# Nanobody variants against small ribosomal subunit protein uS19

Target, uS19: MSLEIPPEWKNFKYRGKSIDELLNMPMDEFIKLLPSRQRRSLKRGFTDAQRHLLEKVRKYRREGKFNKTIKTHVRNLVILPELIGLKMAVYNGKEFVEFTVTPEMIGHYLGEYSITTKKVEHGEPGLKATRSSLFLAMKG

Starting nanobody, numbered sequentially along the chain: EVQLVESGGGLVQAGGSLRLSCAASGSISSILYTGWYRQAPGKQRVVVASISRLGTTYYSNSVKGRFTISRDNAKNTVYLQMNSLKPEDTAVYYCWLQTVFPILYWGQGTQVTVSS

Backbone model:
């Protein structure tokens, strides 16, 4: 049994790098492609919770387990190339929000794709959706 | 589409060695892991070994220390060196490949028979 890789993923580039280039890149080189906030976060290293999540992903992959949804409360992990294609369920304070990690999510945080569905209160300064947040709201 | 072709199986005496090869055809992109499963008669398919895109290896306890997985990226080929073979290693060995998607490709299998 196999599923086809979407054609648009074959042509995807992040800062000039293809998915294959990103997957084969050392972390030190990948960090240089990120915005400054994400770069500083990765240079500090992973928290215990982030490390545990990454090890769970790697265990499933190395054992040939491929179609499980991965539930997590971790929201502040920068999306790495090795997460592409995974089905994630990230907690938003009320529920787990499911999504598939796509190449355009690289460099963003997991929590950006697990937004709350709560109504914006009248009179609050309007939250301008970022392109990524807008896409999630339109998809959802 | 990715196609996997295994070779190198056969009949060998206990204590002997075999080297399995798995050639992947086509443009292989976004590979995260490749490895081997085996299936003995009447039993479920079980993982034997795997190797990540960065070269990190995993072995099941039943083969650790006796089998070695390796990869030649230039040839899109993965190898399983099987030493100190035992009758219990008799099985059909399948090559597998996992891409960045949760997609698993399988070969058609190669028979390994270890006689006492």

All structures and outcomes here were computed, and none was confirmed by experiment.

## Ser30→Gly/Leu54→Arg

Ser30→Gly/Leu54→Arg versus the starting design: in predicted binding, advantage to the variant, which became the incumbent. The starting nanobody had no reliable placement. Now the Gly30 backbone in CDR1 hydrogen-bonded to target Asp20, and Arg54 in CDR2 to the backbone of target Leu23 and Met25. Either swap could have helped anchor it.

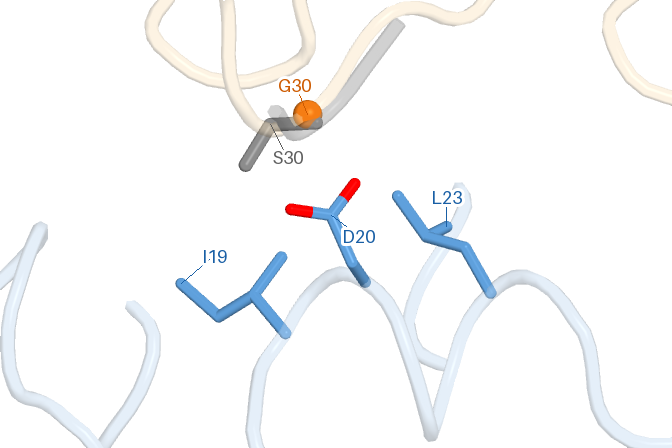
Ser30→Gly near target Ile19, Asp20 and Leu23, with the old side chain gray, the new one orange and target residues blue. Only one of the repeated predictions is pictured each time, with dashes for its possible hydrogen bonds; a bond that most other predictions lack is treated as absent in the text.

## Leu32→Tyr/Tyr58→Arg

I judged Leu32→Tyr/Tyr58→Arg a heavy loser for predicted binding. In the incumbent, Leu32 in CDR1 lay against target Leu23 and Arg61, and Tyr58 in CDR2 against target Arg62 and Glu63. The variant could not be placed with confidence, and the two swaps' effects were inseparable.

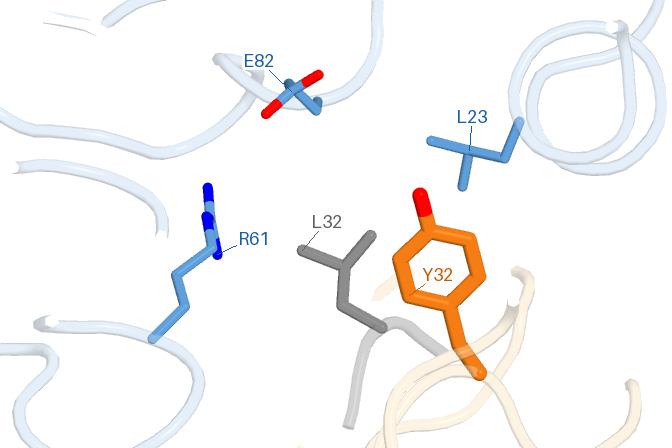
Leu32→Tyr overlaid on the earlier pose, near target Leu23, Arg61 and Glu82.

## Arg54→Gln/Tyr58→Arg

With Arg54→Gln/Tyr58→Arg, expected affinity fell steeply. No dependable pose remained to support the bonds from position 54 to the target backbone or the packing at 58. Recurring Tyr58→Arg was a suspect, though shorter, uncharged Gln54 could also have contributed.

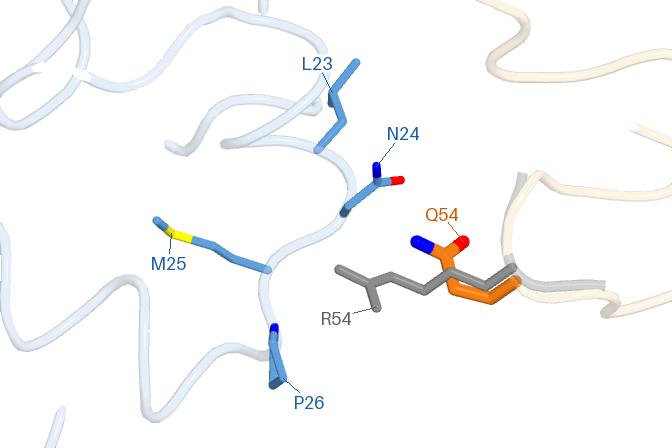
Arg54→Gln overlaid on the earlier pose, near target Leu23, Asn24, Met25 and Pro26.

## Arg53→Thr/Leu104→Val

Arg53→Thr/Leu104→Val versus the incumbent: the predicted advantage went to the variant, and both swaps were kept. Arg53 in CDR2 had salt-bridged target Asp20 and contacted Leu23 and Asn24. Compact Thr53 instead bonded to the Leu23 backbone and nestled against Asn24. In CDR3, Leu104 had only grazed the target, whereas Val104 packed against its Phe66.

The pose shifted too. Binder Leu32 traded target Leu23 for Glu82, and binder Tyr37 and Arg54 gained bonds to the target backbone at Arg62 and Leu22, respectively. The overall reseating may have outweighed the lost salt bridge.

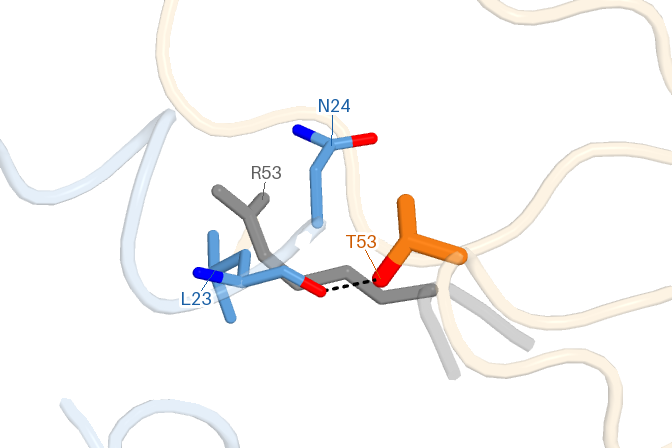
Arg53→Thr near target Leu23 and Asn24, with the old binder overlaid on the new pose.

## Ser29→Leu

I called Ser29→Leu a winner for modelled binding, and it joined the incumbent. Ser29 in CDR1 had merely brushed target Asp20, while leucine packed against target Lys10. Lysine's long hydrocarbon stem plausibly suited the larger, nonpolar side chain.

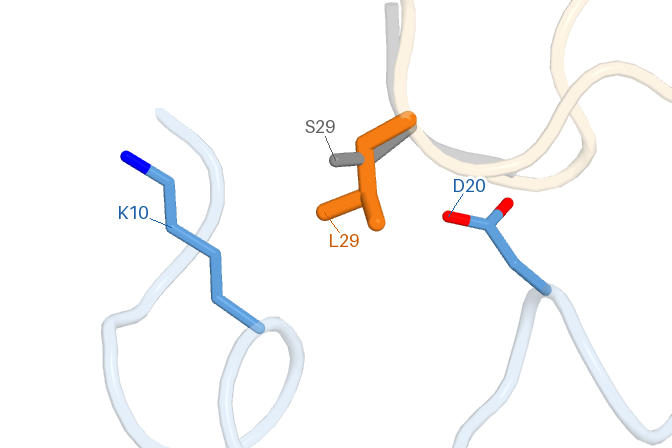
Ser29→Leu near target Lys10 and Asp20.

## Thr34→Met

Once the binder carried Thr34→Met, predicted affinity rose, and the swap stayed. Neither residue at this CDR1 position touched the target consistently, so the contacts left the gain unexplained.

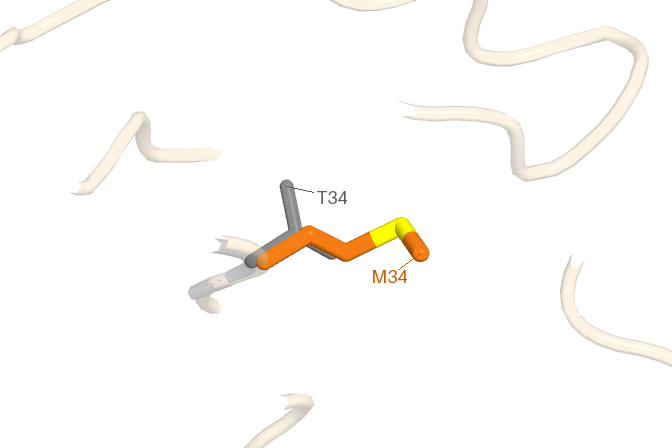
Thr34→Met, with no target residue close enough to draw.

## Tyr33→Asp/Val100→Thr

Tyr33→Asp/Val100→Thr versus the incumbent: a wide predicted advantage to the incumbent. Tyr33 in CDR1 had rested on target Arg61. Val100 in CDR3 had packed against target Leu23, Glu82 and Ile84, its backbone bonding to Arg61. The variant had no credible pose, perhaps from losing the ring, adding a hydroxyl among hydrophobic neighbors, or both.

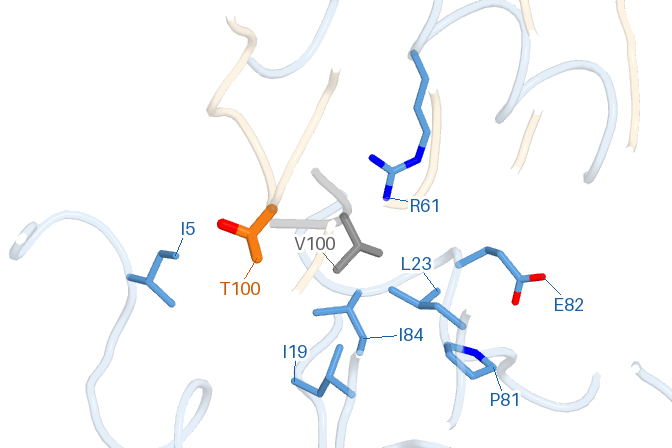
Val100→Thr overlaid on the earlier pose, near target Leu23, Arg61, Glu82 and Ile84.

## Gln98→Met

I rated Gln98→Met a major loser for computed binding. Gln98 in CDR3 had hydrogen-bonded to both the backbone and side chain of target Arg61, while packing against Arg61 and Phe66. Methionine preserved the packing but neither bond, and binder Val100 also lost its bond to Arg61. The amide apparently supplied something that bulk could not.

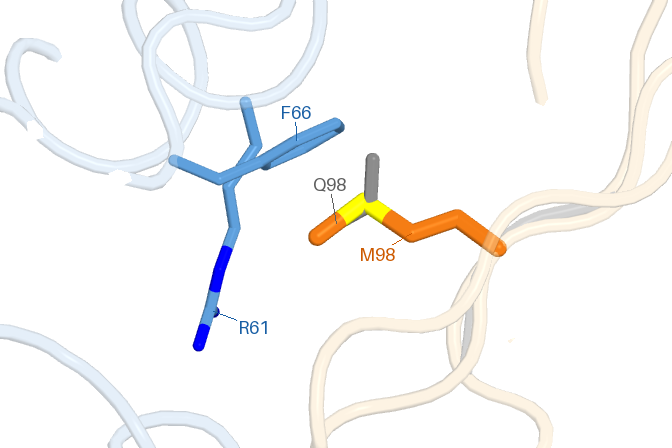
Gln98→Met near target Arg61 and Phe66.

## Tyr58→Glu

With Tyr58→Glu, predicted affinity dropped sharply. Glutamate still lay against target Arg62, but formed no salt bridge. Elsewhere, binder Arg54 lost its salt bridge to target Glu82, and Thr53 its packing on target Asn24. Since arginine here had also appeared only in poor variants, the ring probably suited this spot better than either charge.

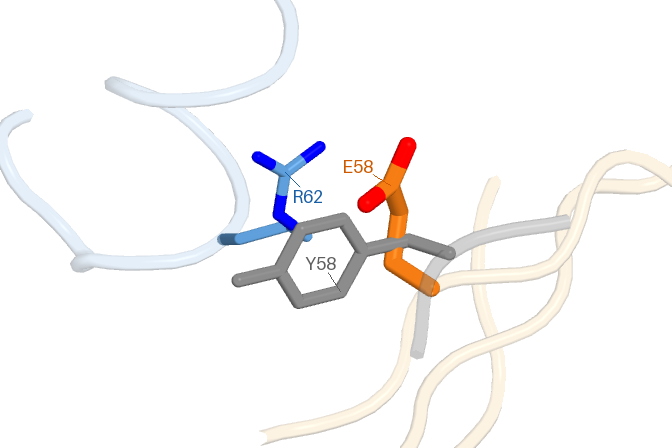
Tyr58→Glu near target Arg62.

## Leu32→Thr

Leu32→Thr versus the incumbent: modelled binding strongly favored the incumbent. Leucine had spanned target Arg61 and Glu82, whereas threonine packed against Leu23. Binder Tyr37 moved its bond from the target's Arg62 backbone to Glu63, and Thr53 swapped its bond to the Leu23 backbone for one to Asn24. Leucine's size and shape may have kept these neighbors in register.

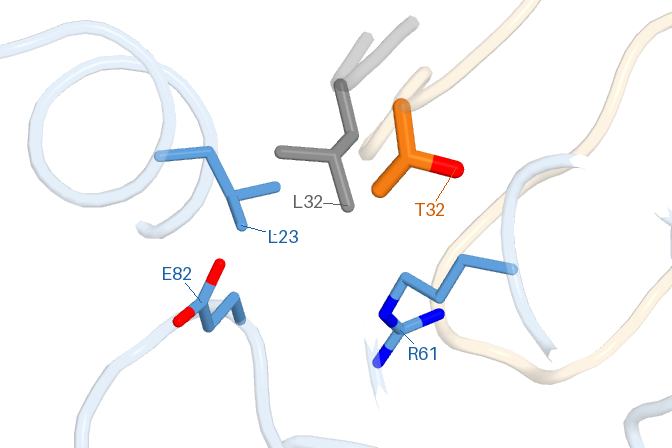
Leu32→Thr near target Leu23, Arg61 and Glu82.

## Gln98→Asn

I counted Gln98→Asn a substantial loser for expected binding. Asparagine kept the bond to the target's Arg61 backbone but lost the side-chain bond and the packing on Arg61 and Phe66, and the pose moved. Together with the methionine result, this suggested that position 98 needed both the amide and glutamine's reach.

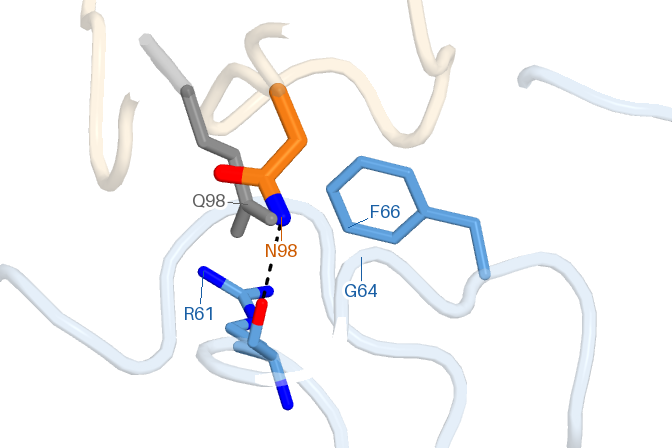
Gln98→Asn near target Arg61, Gly64 and Phe66.

## Leu29→Ser/Thr53→Arg

When the binder carried Leu29→Ser/Thr53→Arg, computed affinity fell far. These reversions gave target Asp20 a hydrogen bond from Ser29 and a salt bridge from Arg53. However, Leu29's packing on target Lys10 disappeared, as did Thr53's bond to the Leu23 backbone and Val100's bond to Arg61. The new polar contacts apparently could not compensate.

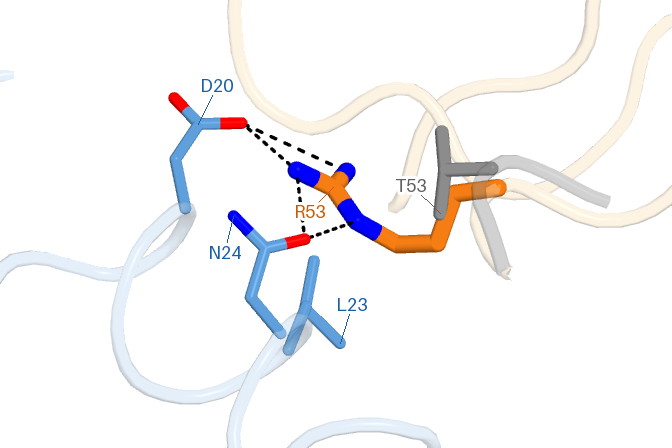
Thr53→Arg near target Asp20, Leu23 and Asn24, with the old binder overlaid on the new pose.

## Leu32→Tyr/Thr53→Leu

Leu32→Tyr/Thr53→Leu versus the incumbent: a large predicted advantage to the incumbent. The variant had no trustworthy placement. Tyrosine may have crowded the space by target Arg61 and Glu82, and Leu53 lacked a hydroxyl to offer the target's Leu23 backbone. Neither swap was tested alone.

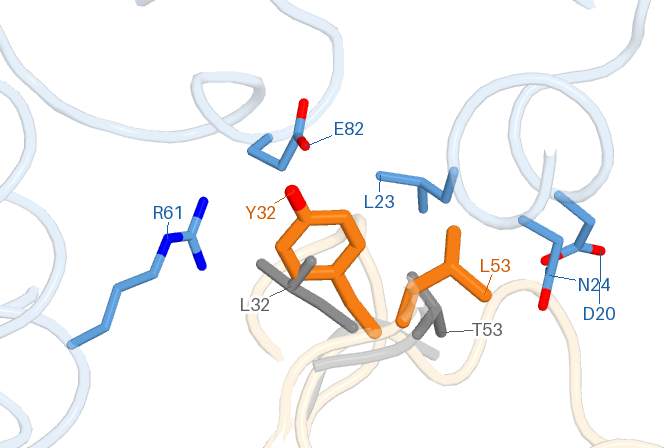
Leu32→Tyr/Thr53→Leu overlaid on the earlier pose, near target Leu23, Asn24, Arg61 and Glu82.

## Arg54→Met/Gln98→Met

I marked Arg54→Met/Gln98→Met a severe loser for predicted binding. Arg54 had bonded to the backbone of target Leu22 and Met25, packed against Met27 and salt-bridged Glu82. Met54 only leaned on target Asn24, and Met98 again made no hydrogen bonds. Because Gln98→Met had been costly by itself, the share due to position 54 remained uncertain.

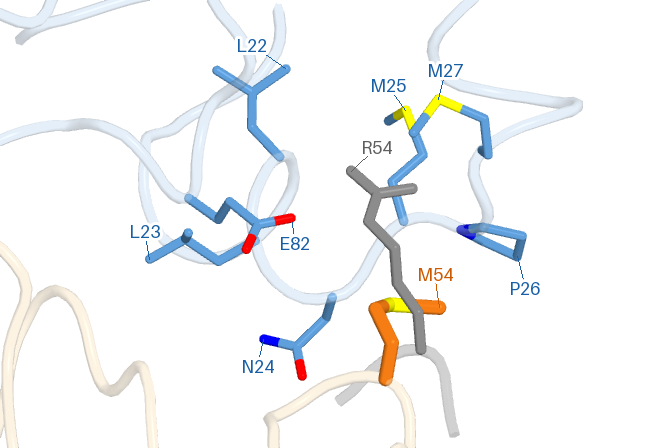
Arg54→Met near target Leu22, Asn24, Met25, Met27 and Glu82.

## Val100→Ser

With Val100→Ser, expected affinity plunged. This swap alone left the binder without a reliable pose. Like threonine earlier, serine brought a hydroxyl to where valine had met target Leu23 and Ile84, suggesting that this patch needed a nonpolar partner.

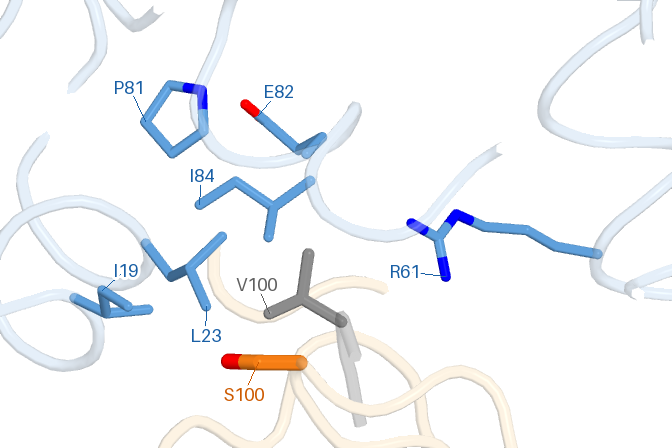
Val100→Ser overlaid on the earlier pose, near target Leu23, Arg61, Glu82 and Ile84.

## The final design

The best design carried Ser29→Leu/Ser30→Gly/Thr34→Met/Arg53→Thr/Leu54→Arg/Leu104→Val. It had a confidently modelled interface and far better predicted binding than the start.

Final sequence: EVQLVESGGGLVQAGGSLRLSCAASGSILGILYMGWYRQAPGKQRVVVASISTRGTTYYSNSVKGRFTISRDNAKNTVYLQMNSLKPEDTAVYYCWLQTVFPIVYWGQGTQVTVSS

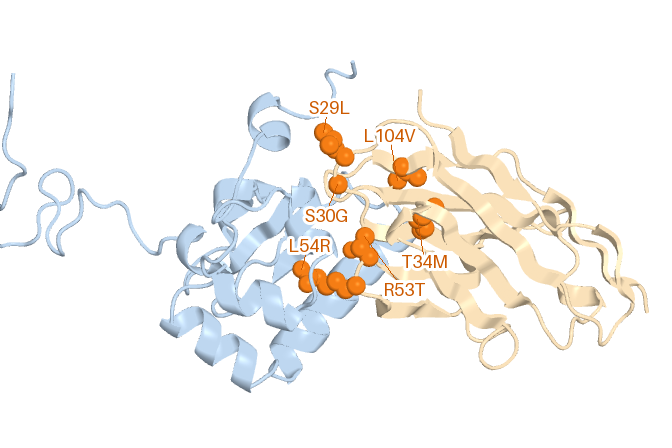
The final complex, with the target pale blue, the binder pale orange and changed side chains as orange spheres.

## What the predictions favored for uS19

Around target Arg61 and Arg62, the predictions favored uncharged binder residues: a long amide at Gln98, a medium aliphatic side chain at Leu32 and a ring at Tyr58, supported by Tyr33 and framework Tyr37. Nonpolar Val100 suited target Leu23 and Ile84, and Leu29 suited target Lys10. Binder Phe101 and Ile103 covered the target's hydrophobic surface around Ile5, while Pro102 and Val104 met Phe66, though only position 104 among these four was varied.

Along target Asp20 to Met25, the favored designs bonded through the Gly30 backbone, compact Thr53 and long, positive Arg54, which also paired with target Glu82. These three were only ever changed alongside other swaps. Met34 was favored without direct contact.

The predictions argued against polar residues at binder position 100, a shorter or nonpolar residue at 98, charge at 58, and threonine or probably tyrosine at 32. Opposite charge was no guarantee: Glu58 beside target Arg62 and the return of Arg53 beside target Asp20 both appeared in much poorer variants.